A phenylalanine on a helix is the most distinctive residue of the site studied here. The target is a rhodanese domain-containing protein from Lactobacillus, possibly a single domain of it, and the binder is a nanobody. All structures and outcomes described here were computed, and none was measured.

Target sequence: MHKISTKTLKKILLDNPNIHLIDVRTPIEFAFGHVPESINFPVEEINQFNFPKDDKYYFICHAGSRAKHACNQLQKRGYTNITHVTDGFSSWNGEVESGF

Starting nanobody: EVQLVESGGGLVQPGGSLRLSCAASGFTFDDYDDSWVRQAPGKGLEWVSYINSDGGTTNYADSVKGRFTISRDNSKNTLYLQMNSLRAEDTASYYCARLIYGDEPLVVWGQGTLVTVSS

The predicted pose of the binder on its target:
């Protein structure tokens, strides 16, 4: 499992805005504000995550713990390129979108 | 325990202005985000504006950018939405909402205030 900060995530998004960024917070947290172009996939539903296993995925939550859990679960299921955003949306200082 | 009460809605002509207020009461935590959310008749919810816990980050729906301003006065425990250059499509019930961070996220909603923009 790879680990990055939101500062590093911001730089990555400037270079490639089409990365797979998965926000594992609740839908209401996501609706208040989220990183633009992120996908909401709540951690409670992570067992239903079935995107292609060979792709690269970044996981973010509020402060890091839910995203770490999601990453651990997906590694057990054979996902090989998982990146944990360790400090979460609470540390995000880039652009924000609201709504579902 | 935590309550939010909106006020300042009413009937206004196109091009007019209104300022909505959202008074917070009850016990609150230090870490919360606020939003203004609207629901036009027969429509779903639209997030209009967002302000984070320290006020350093704000966001607006594209439909209101440059016309609406979110702000918060911590000394009065009050959230505001200044609405300028109002249009007929801004007609909606406006709700303030507070996302309180703790062991679990908790959302508190106000009861709403009606804004009608009509000639």
């Amino acid at each position: 499992m790879h680990k990055i900060s939101t500062k590093t995530l911001k730089k990555i998004l400037l270079d490639n805005p089409n990365i797979h960024l998965i926000d594992v917070r609740t839908p209401i947290e996501f609706a208040f504000g989220h990183v633009p172009e992120s996908i909401n996939f709540p951690v409670e539903e992570i067992n239903q995550f079935n995107f292609p296993k060979d792709d690269k995925y970044y996981f973010i939550c509020h402060a890091g713990s839910r995203a770490k859990h999601a990453c651990n679960q997906l590694q057990k299921r054979g996902y090989t390129n998982i990146t944990h955003v360790t400090d979460g949306f609470s540390s995000w200082n880039g652009e924000v979108e609201s709504g579902f | 325990e935590v309550q939010l009460v909106e006020s300042g809605g009413g009937l206004v002509q196109p091009g007019g202005s209104l300022r909505l207020s959202c008074a917070a009461s009850g016990f609150t935590f230090d870490d919360y985000d606020d939003s203004w959310v609207r629901q036009a008749p027969g429509k779903g919810l639209e997030w209009v504006s967002y302000i984070n816990s320290d006020g350093g980050t704000t966001n607006y729906a594209d439909s209101v950018k440059g016309r609406f301003t979110i702000s918060r006065d911590n000394s009065k425990n009050t959230l505001y939405l200044q609405m300028n250059s109002l249009r007929a499509e801004d007609t909606a019930s406006y709700y303030c909402a507070r996302l309180i961070y703790g062991d679990e996220p908790l959302v508190v909603w106000g009861q709403g205030t009606l804004v009608t923009v009509s000639s």

Residues are numbered sequentially along each chain, not by an antibody scheme. Initially, target Phe32 was surrounded by the binder's Ser35, Trp47, Tyr50, Ala97, Leu99 and Val107. Each step made one or more replacements in the reference, the best design up to that point.

## Step 1: N59D, L99Y, P105G

In CDR2, Asn59 touched target Val96 and hydrogen-bonded to Ser98. In CDR3, Leu99 lay against target Glu29 and Phe32, and Pro105 against Glu29. Replacing all three was predicted to impair binding severely. No reliable pose emerged, so added charge, added bulk and a loosened loop could not be told apart as causes.

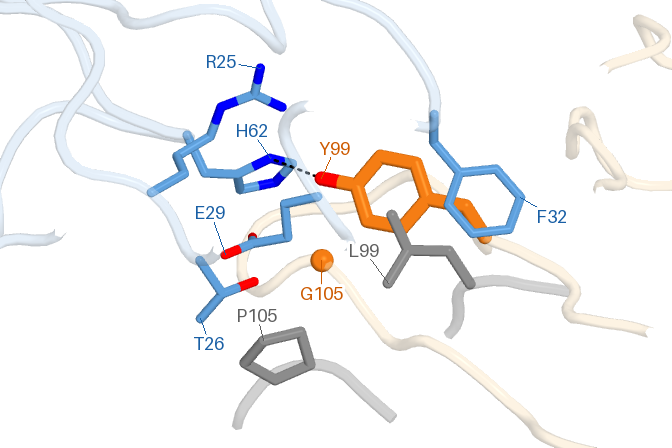
L99Y and P105G near target Glu29, Phe32 and His62, with old side chains gray, new ones orange and target residues blue. Dashes in these pictures mark polar contacts in a single prediction; the text counts only contacts that most of the models share.

## Step 2: N59I, L99Y

The same asparagine, beside target Val96 and Ser98, became isoleucine, while Leu99 again became tyrosine. This pair greatly underperformed in silico and could not be placed confidently. Tyrosine may be too large beside target Phe32, although both variants also removed the hydrogen-bonding amide of Asn59.

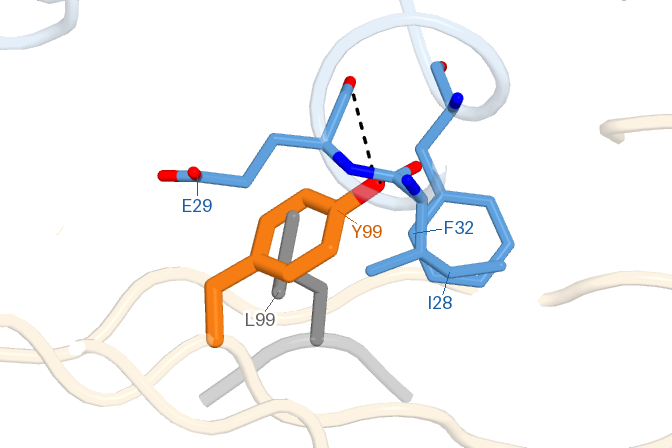
L99Y beside target Ile28, Glu29 and Phe32.

## Step 3: L106E

Leu106 in CDR3 had no lasting contact with the target. Modelled binding nevertheless fell sharply with glutamate there. Glu106 made no steady contact either, but framework Trp47 lost target Ile28, Ala31 and Phe32, while Trp109 reached target Phe100. The effect was presumably indirect, perhaps through loop shape.

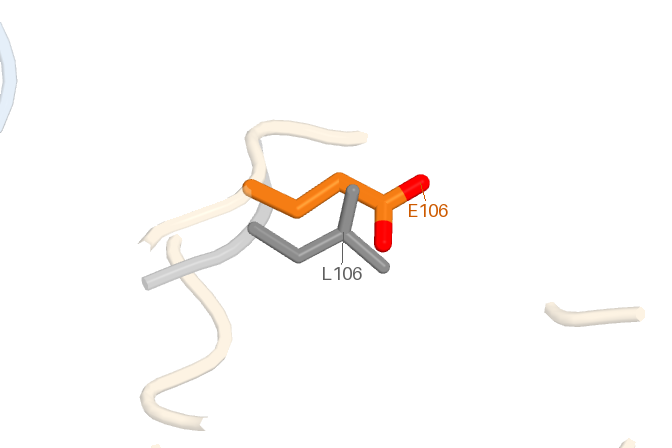
L106E, with no target residue near enough to be drawn.

## Step 4: Y50R

Tyr50 in CDR2 rested on target Phe32 and Val96. Arginine left predicted binding essentially unchanged, and the reference stood. The nanobody shifted, with Arg50 grazing target Phe89 and Trp92. Binder Trp47 exchanged target Ile28, Ala31 and Phe32 for Val96, Leu45 met target Phe100, and Asn59 bonded to the backbone of target Gly94. Gains and losses apparently balanced.

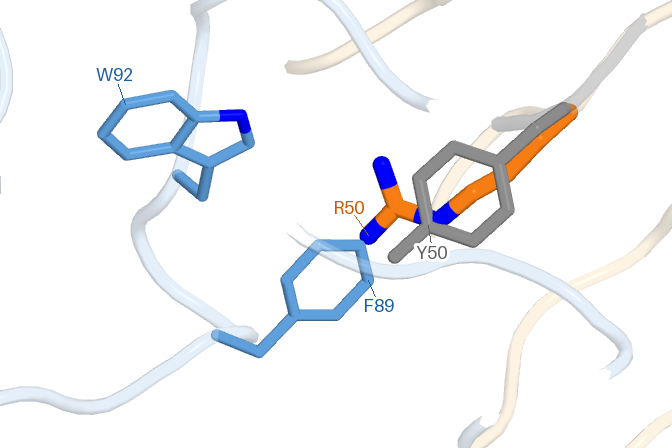
Y50R near target Phe89 and Trp92, with the old binder laid onto the new pose.

## Step 5: T57L

Thr57 in CDR2 only brushed target Val96. The leucine variant outperformed the starting design in silico and became the reference. Leu57 packed against target Trp92, Asn93 and Val96, suggesting that in this pose a longer nonpolar side chain covered surface that threonine could not reach.

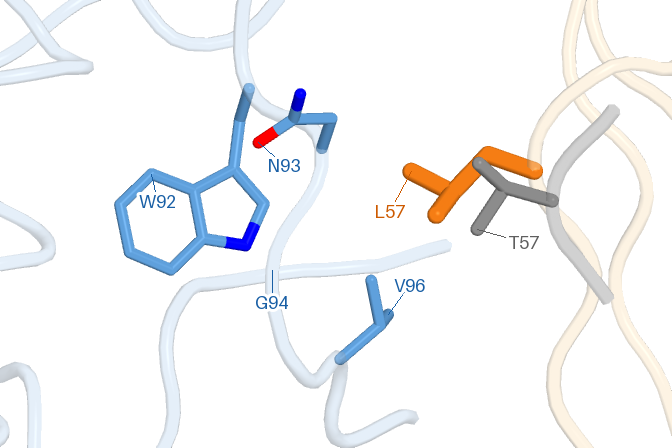
T57L against target Trp92, Asn93 and Val96.

## Step 6: Y50R, L99I, L106E

Tyr50 touched target Phe32, Leu99 touched Glu29 and Phe32, and Leu106 had no steady partner. Together, their replacements were predicted to improve binding, and all three were carried forward with Leu57.

The pose shifted, leaving Arg50 lightly against target Phe89, Ser90 and Trp92. Ile99 kept the leucine's partners, and Glu106 still had none. In the framework, Trp47 gave up its packing on target Ile28, Ala31 and Phe32, while Val37 gained target Phe32 and Phe100, and Leu45 gained Phe100. Since Y50R alone had been neutral and L106E alone harmful, the benefit seemed to depend on the combination or its background.

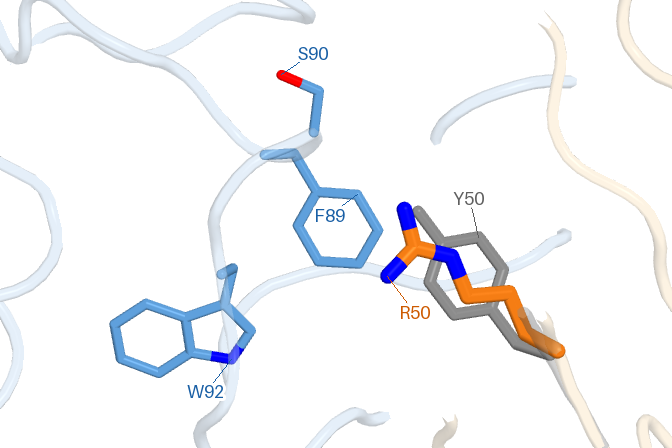
Y50R near target Phe89, Ser90 and Trp92, with the old binder superposed on the new pose.

## Step 7: N59P, Y101F, P105I

Asn59 now bonded to the backbone of target Gly94 and touched Val96. Tyr101 in CDR3 hydrogen-bonded to target Glu29 and packed on it and His62, and Pro105 also touched Glu29. The variant underperformed in silico. All three new residues kept their packing, but both hydrogen bonds disappeared and Ile99 lost target Glu29. The missing polar groups or the change at Pro105 could have been responsible.

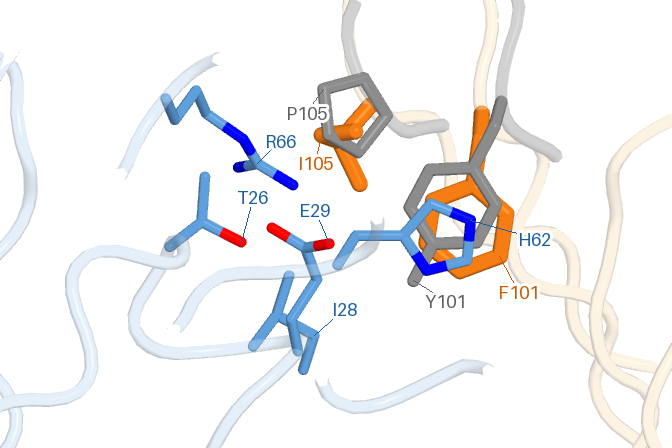
Y101F and P105I near target Glu29, His62 and Arg66.

## Step 8: L57T, I99L, Y101E

Leu57 now lay on target Ser91 and Asn93, Ile99 on Glu29 and Phe32, and Tyr101 on Glu29 and His62. Their replacement made no appreciable difference in silico and was not retained. Thr57 and Leu99 kept the same partners, while Glu101 traded target Glu29 for a salt bridge with Arg66. Binder Arg50 and Asn52 gained hydrogen bonds to the backbone of target Ser90, possibly offsetting the lost tyrosine bond.

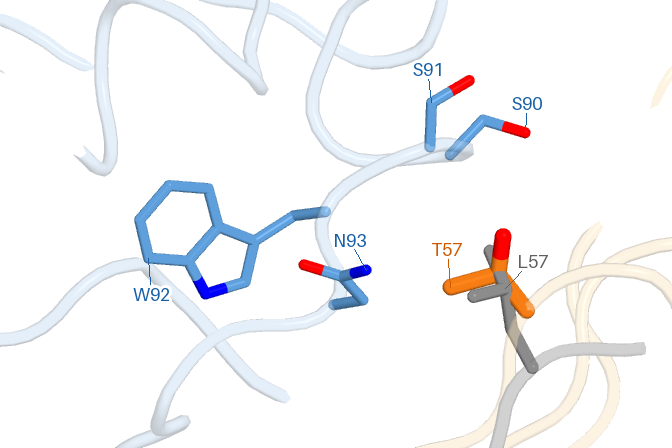
L57T beside target Ser90, Ser91 and Asn93.

## Step 9: A97L, Y101L, V107A

In CDR3, Ala97 touched target Phe32, Val107 touched Ile28 and Phe32, and Tyr101 bonded to Glu29 beside His62. A large loss of binding was predicted, with no trustworthy pose. Crowding on one side of target Phe32, a gap on the other and the missing hydroxyl were all plausible causes.

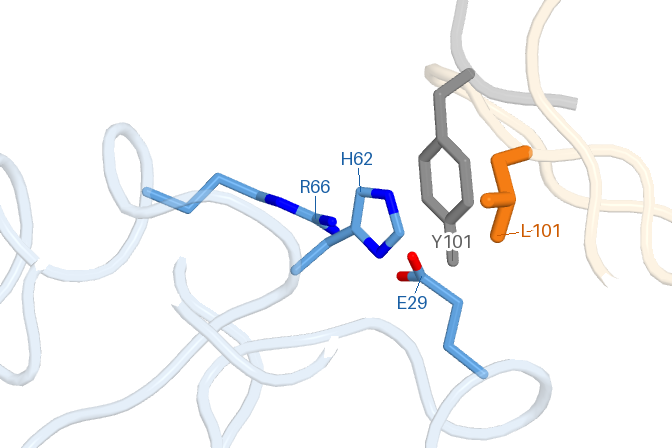
Y101L near target Glu29, His62 and Arg66.

## Step 10: P105G

Pro105, resting on target Glu29, was replaced alone. Glycine was predicted to impair binding. It made no steady contact, and both Ile99's packing and Tyr101's hydrogen bond with target Glu29 were lost. The rigid proline ring probably held neighbouring CDR3 residues in place as well as supplying its own contact.

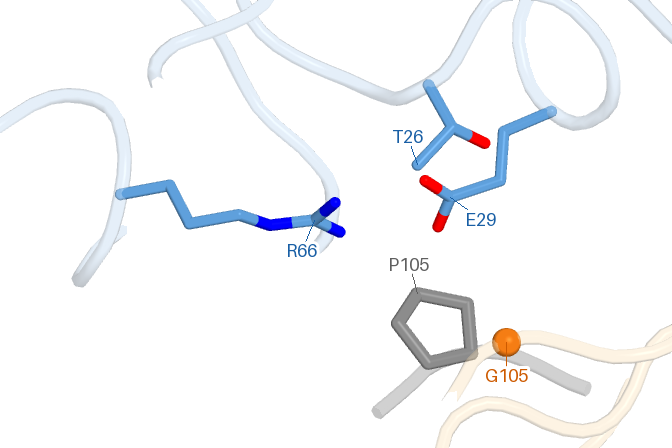
P105G near target Thr26, Glu29 and Arg66.

## Step 11: R50Y, I99L, Y101D

Arg50 skimmed target Phe89, Ser90 and Trp92, Ile99 touched Glu29 and Phe32, and Tyr101 engaged Glu29 and His62. The result fell far below the reference in silico and had no dependable pose. Aspartate may have been repelled by target Glu29, but glutamate had been tolerated in step 8, so the return of Tyr50 was also suspect.

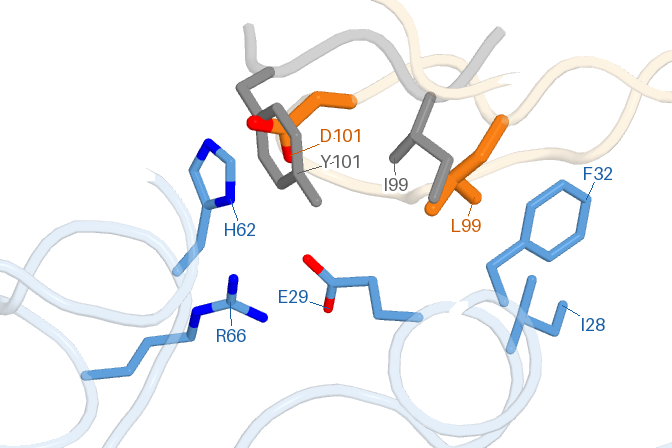
Y101D and I99L near target Glu29, Phe32, His62 and Arg66.

## Step 12: R50Y, I99L, E104D

The same reversions at Arg50, near target Ser90, and Ile99, on target Phe32, accompanied a replacement of Glu104, a CDR3 residue without steady contacts. Predicted binding was greatly impaired. The pose moved, Tyr50 returned to target Phe32, and Val37 and Trp47 lost their hold on that residue. Asp104 remained without a partner. As in steps 3 and 11, Glu106 was paired with Tyr50 and Leu99. Because step 8 had tolerated Leu99, Glu106 may have needed the pose associated with Arg50.

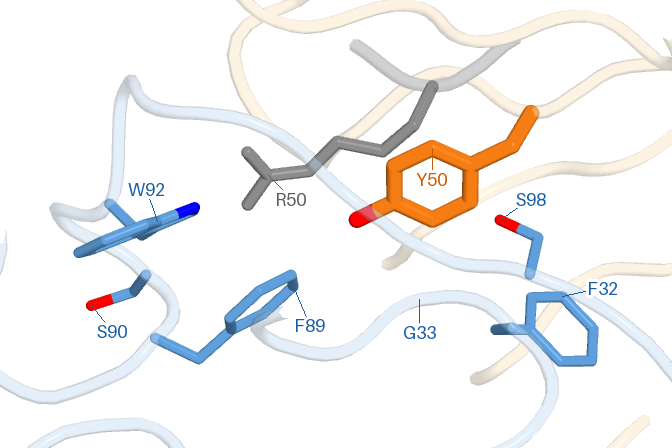
R50Y among target Phe32, Phe89, Ser90 and Trp92.

## Step 13: S35R, V107P

Ser35 in CDR1 and Val107 both bordered target Phe32, the valine also touching Ile28. This variant underperformed badly in silico, and its placement was uncertain. A long, charged arginine may not fit beside the aromatic ring, and proline may have distorted CDR3, but neither was tested alone.

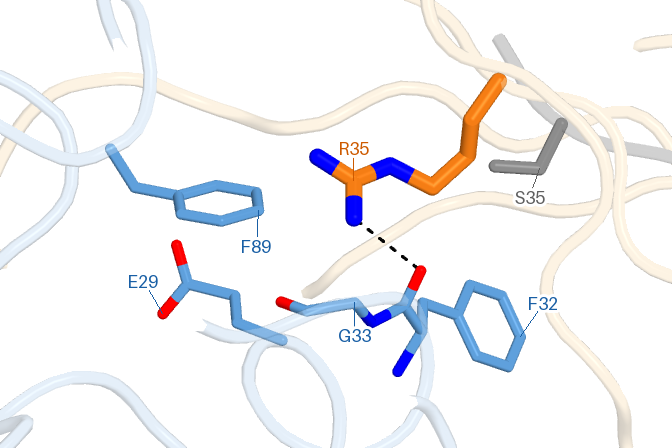
S35R near target Glu29, Phe32 and Phe89.

## Step 14: D31L, Y101M

Asp31 in CDR1 hydrogen-bonded to target His62, and Tyr101 to Glu29. Making both nonpolar was predicted to impair binding substantially. Leu31 lost steady contact, while Met101 still packed on target Glu29 and His62 without a hydrogen bond. Packing alone seemed a poor substitute at this polar edge.

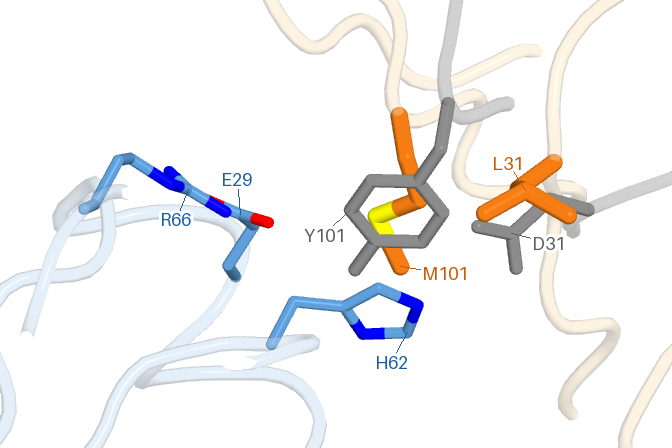
Y101M and D31L near target Glu29, His62 and Arg66.

## Step 15: L57T, I100V

Leu57 lay on target Ser91 and Asn93, whereas the binder's Ile100 in CDR3 had no steady contact. The pair outperformed the reference in silico, and both were kept. Thr57 retained the leucine's partners, Arg50 packed on target Phe89, and Arg50 and Asn52 bonded to the backbone of target Ser90. These bonds had also accompanied L57T in step 8, so the smaller threonine may let CDR2 settle closer in the shifted pose. Val100 made no steady contact, and its contribution remained unclear.

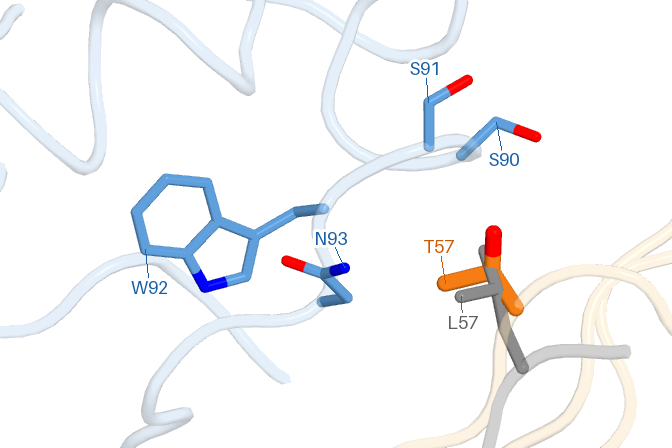
L57T beside target Ser90, Ser91, Trp92 and Asn93.

## Step 16: A97I, V107F

Ala97 touched target Phe32, and Val107 touched Ile28 and Phe32. Enlarging both caused a steep decline in predicted binding. The new residues kept those partners and Phe107 added target Glu29, but Ser35 lost Phe32 and Ile99 lost both Glu29 and Phe32. The extra bulk probably pushed the rest of the pocket away from the ring.

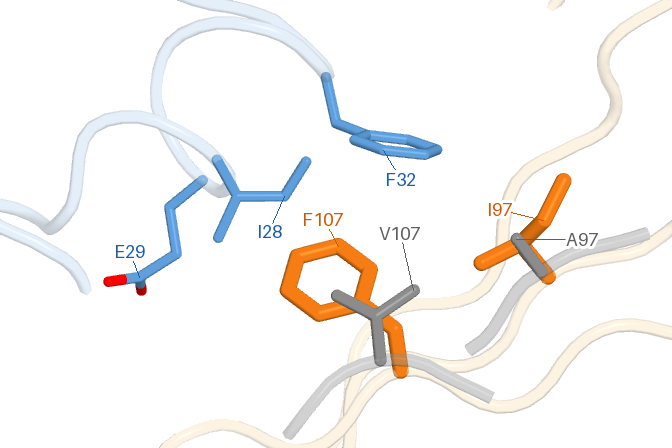
V107F and A97I around target Ile28, Glu29 and Phe32.

## The resulting design

The best design came from step 15. It carried Y50R, L99I, I100V and L106E, had a confidently modelled interface, and far outperformed the starting nanobody in silico.

Final sequence: EVQLVESGGGLVQPGGSLRLSCAASGFTFDDYDDSWVRQAPGKGLEWVSRINSDGGTTNYADSVKGRFTISRDNSKNTLYLQMNSLRAEDTASYYCARIVYGDEPEVVWGQGTLVTVSS

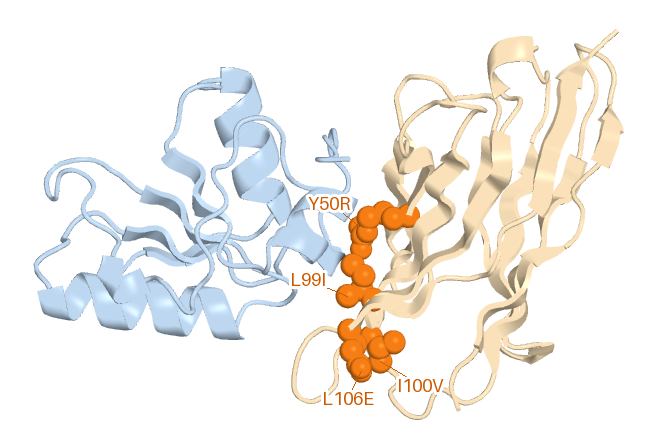
The final complex, with the target pale blue, the binder pale orange and side chains that differ from the start as orange spheres.

The predictions favored enclosing target Phe32 with the binder's Ser35, Val37, Ala97, Ile99, Val107 and Trp109, keeping positions 35 and 97 small and positions 99 and 107 aliphatic. Hydrophobic framework residues Val37, Leu45 and Trp47 covered target Phe100.

Around this core, the models favored polar partners: binder Asp31 for target His62, and Tyr101, supported by Pro105, for target Glu29. In CDR2, Arg50, Asn52 and Asn59 bonded to the target backbone at Ser90, Trp92 and Gly94. Position 57 favored leucine in the original pose and appeared to suit threonine in the shifted one. Framework Lys65 formed a salt bridge with target Glu95, although the binder's Asp62 left a like charge nearby.

The predictions argued against extra bulk around target Phe32, glycine at binder position 105, stripping hydrogen-bonding groups from the rim, and keeping Glu106 without Arg50.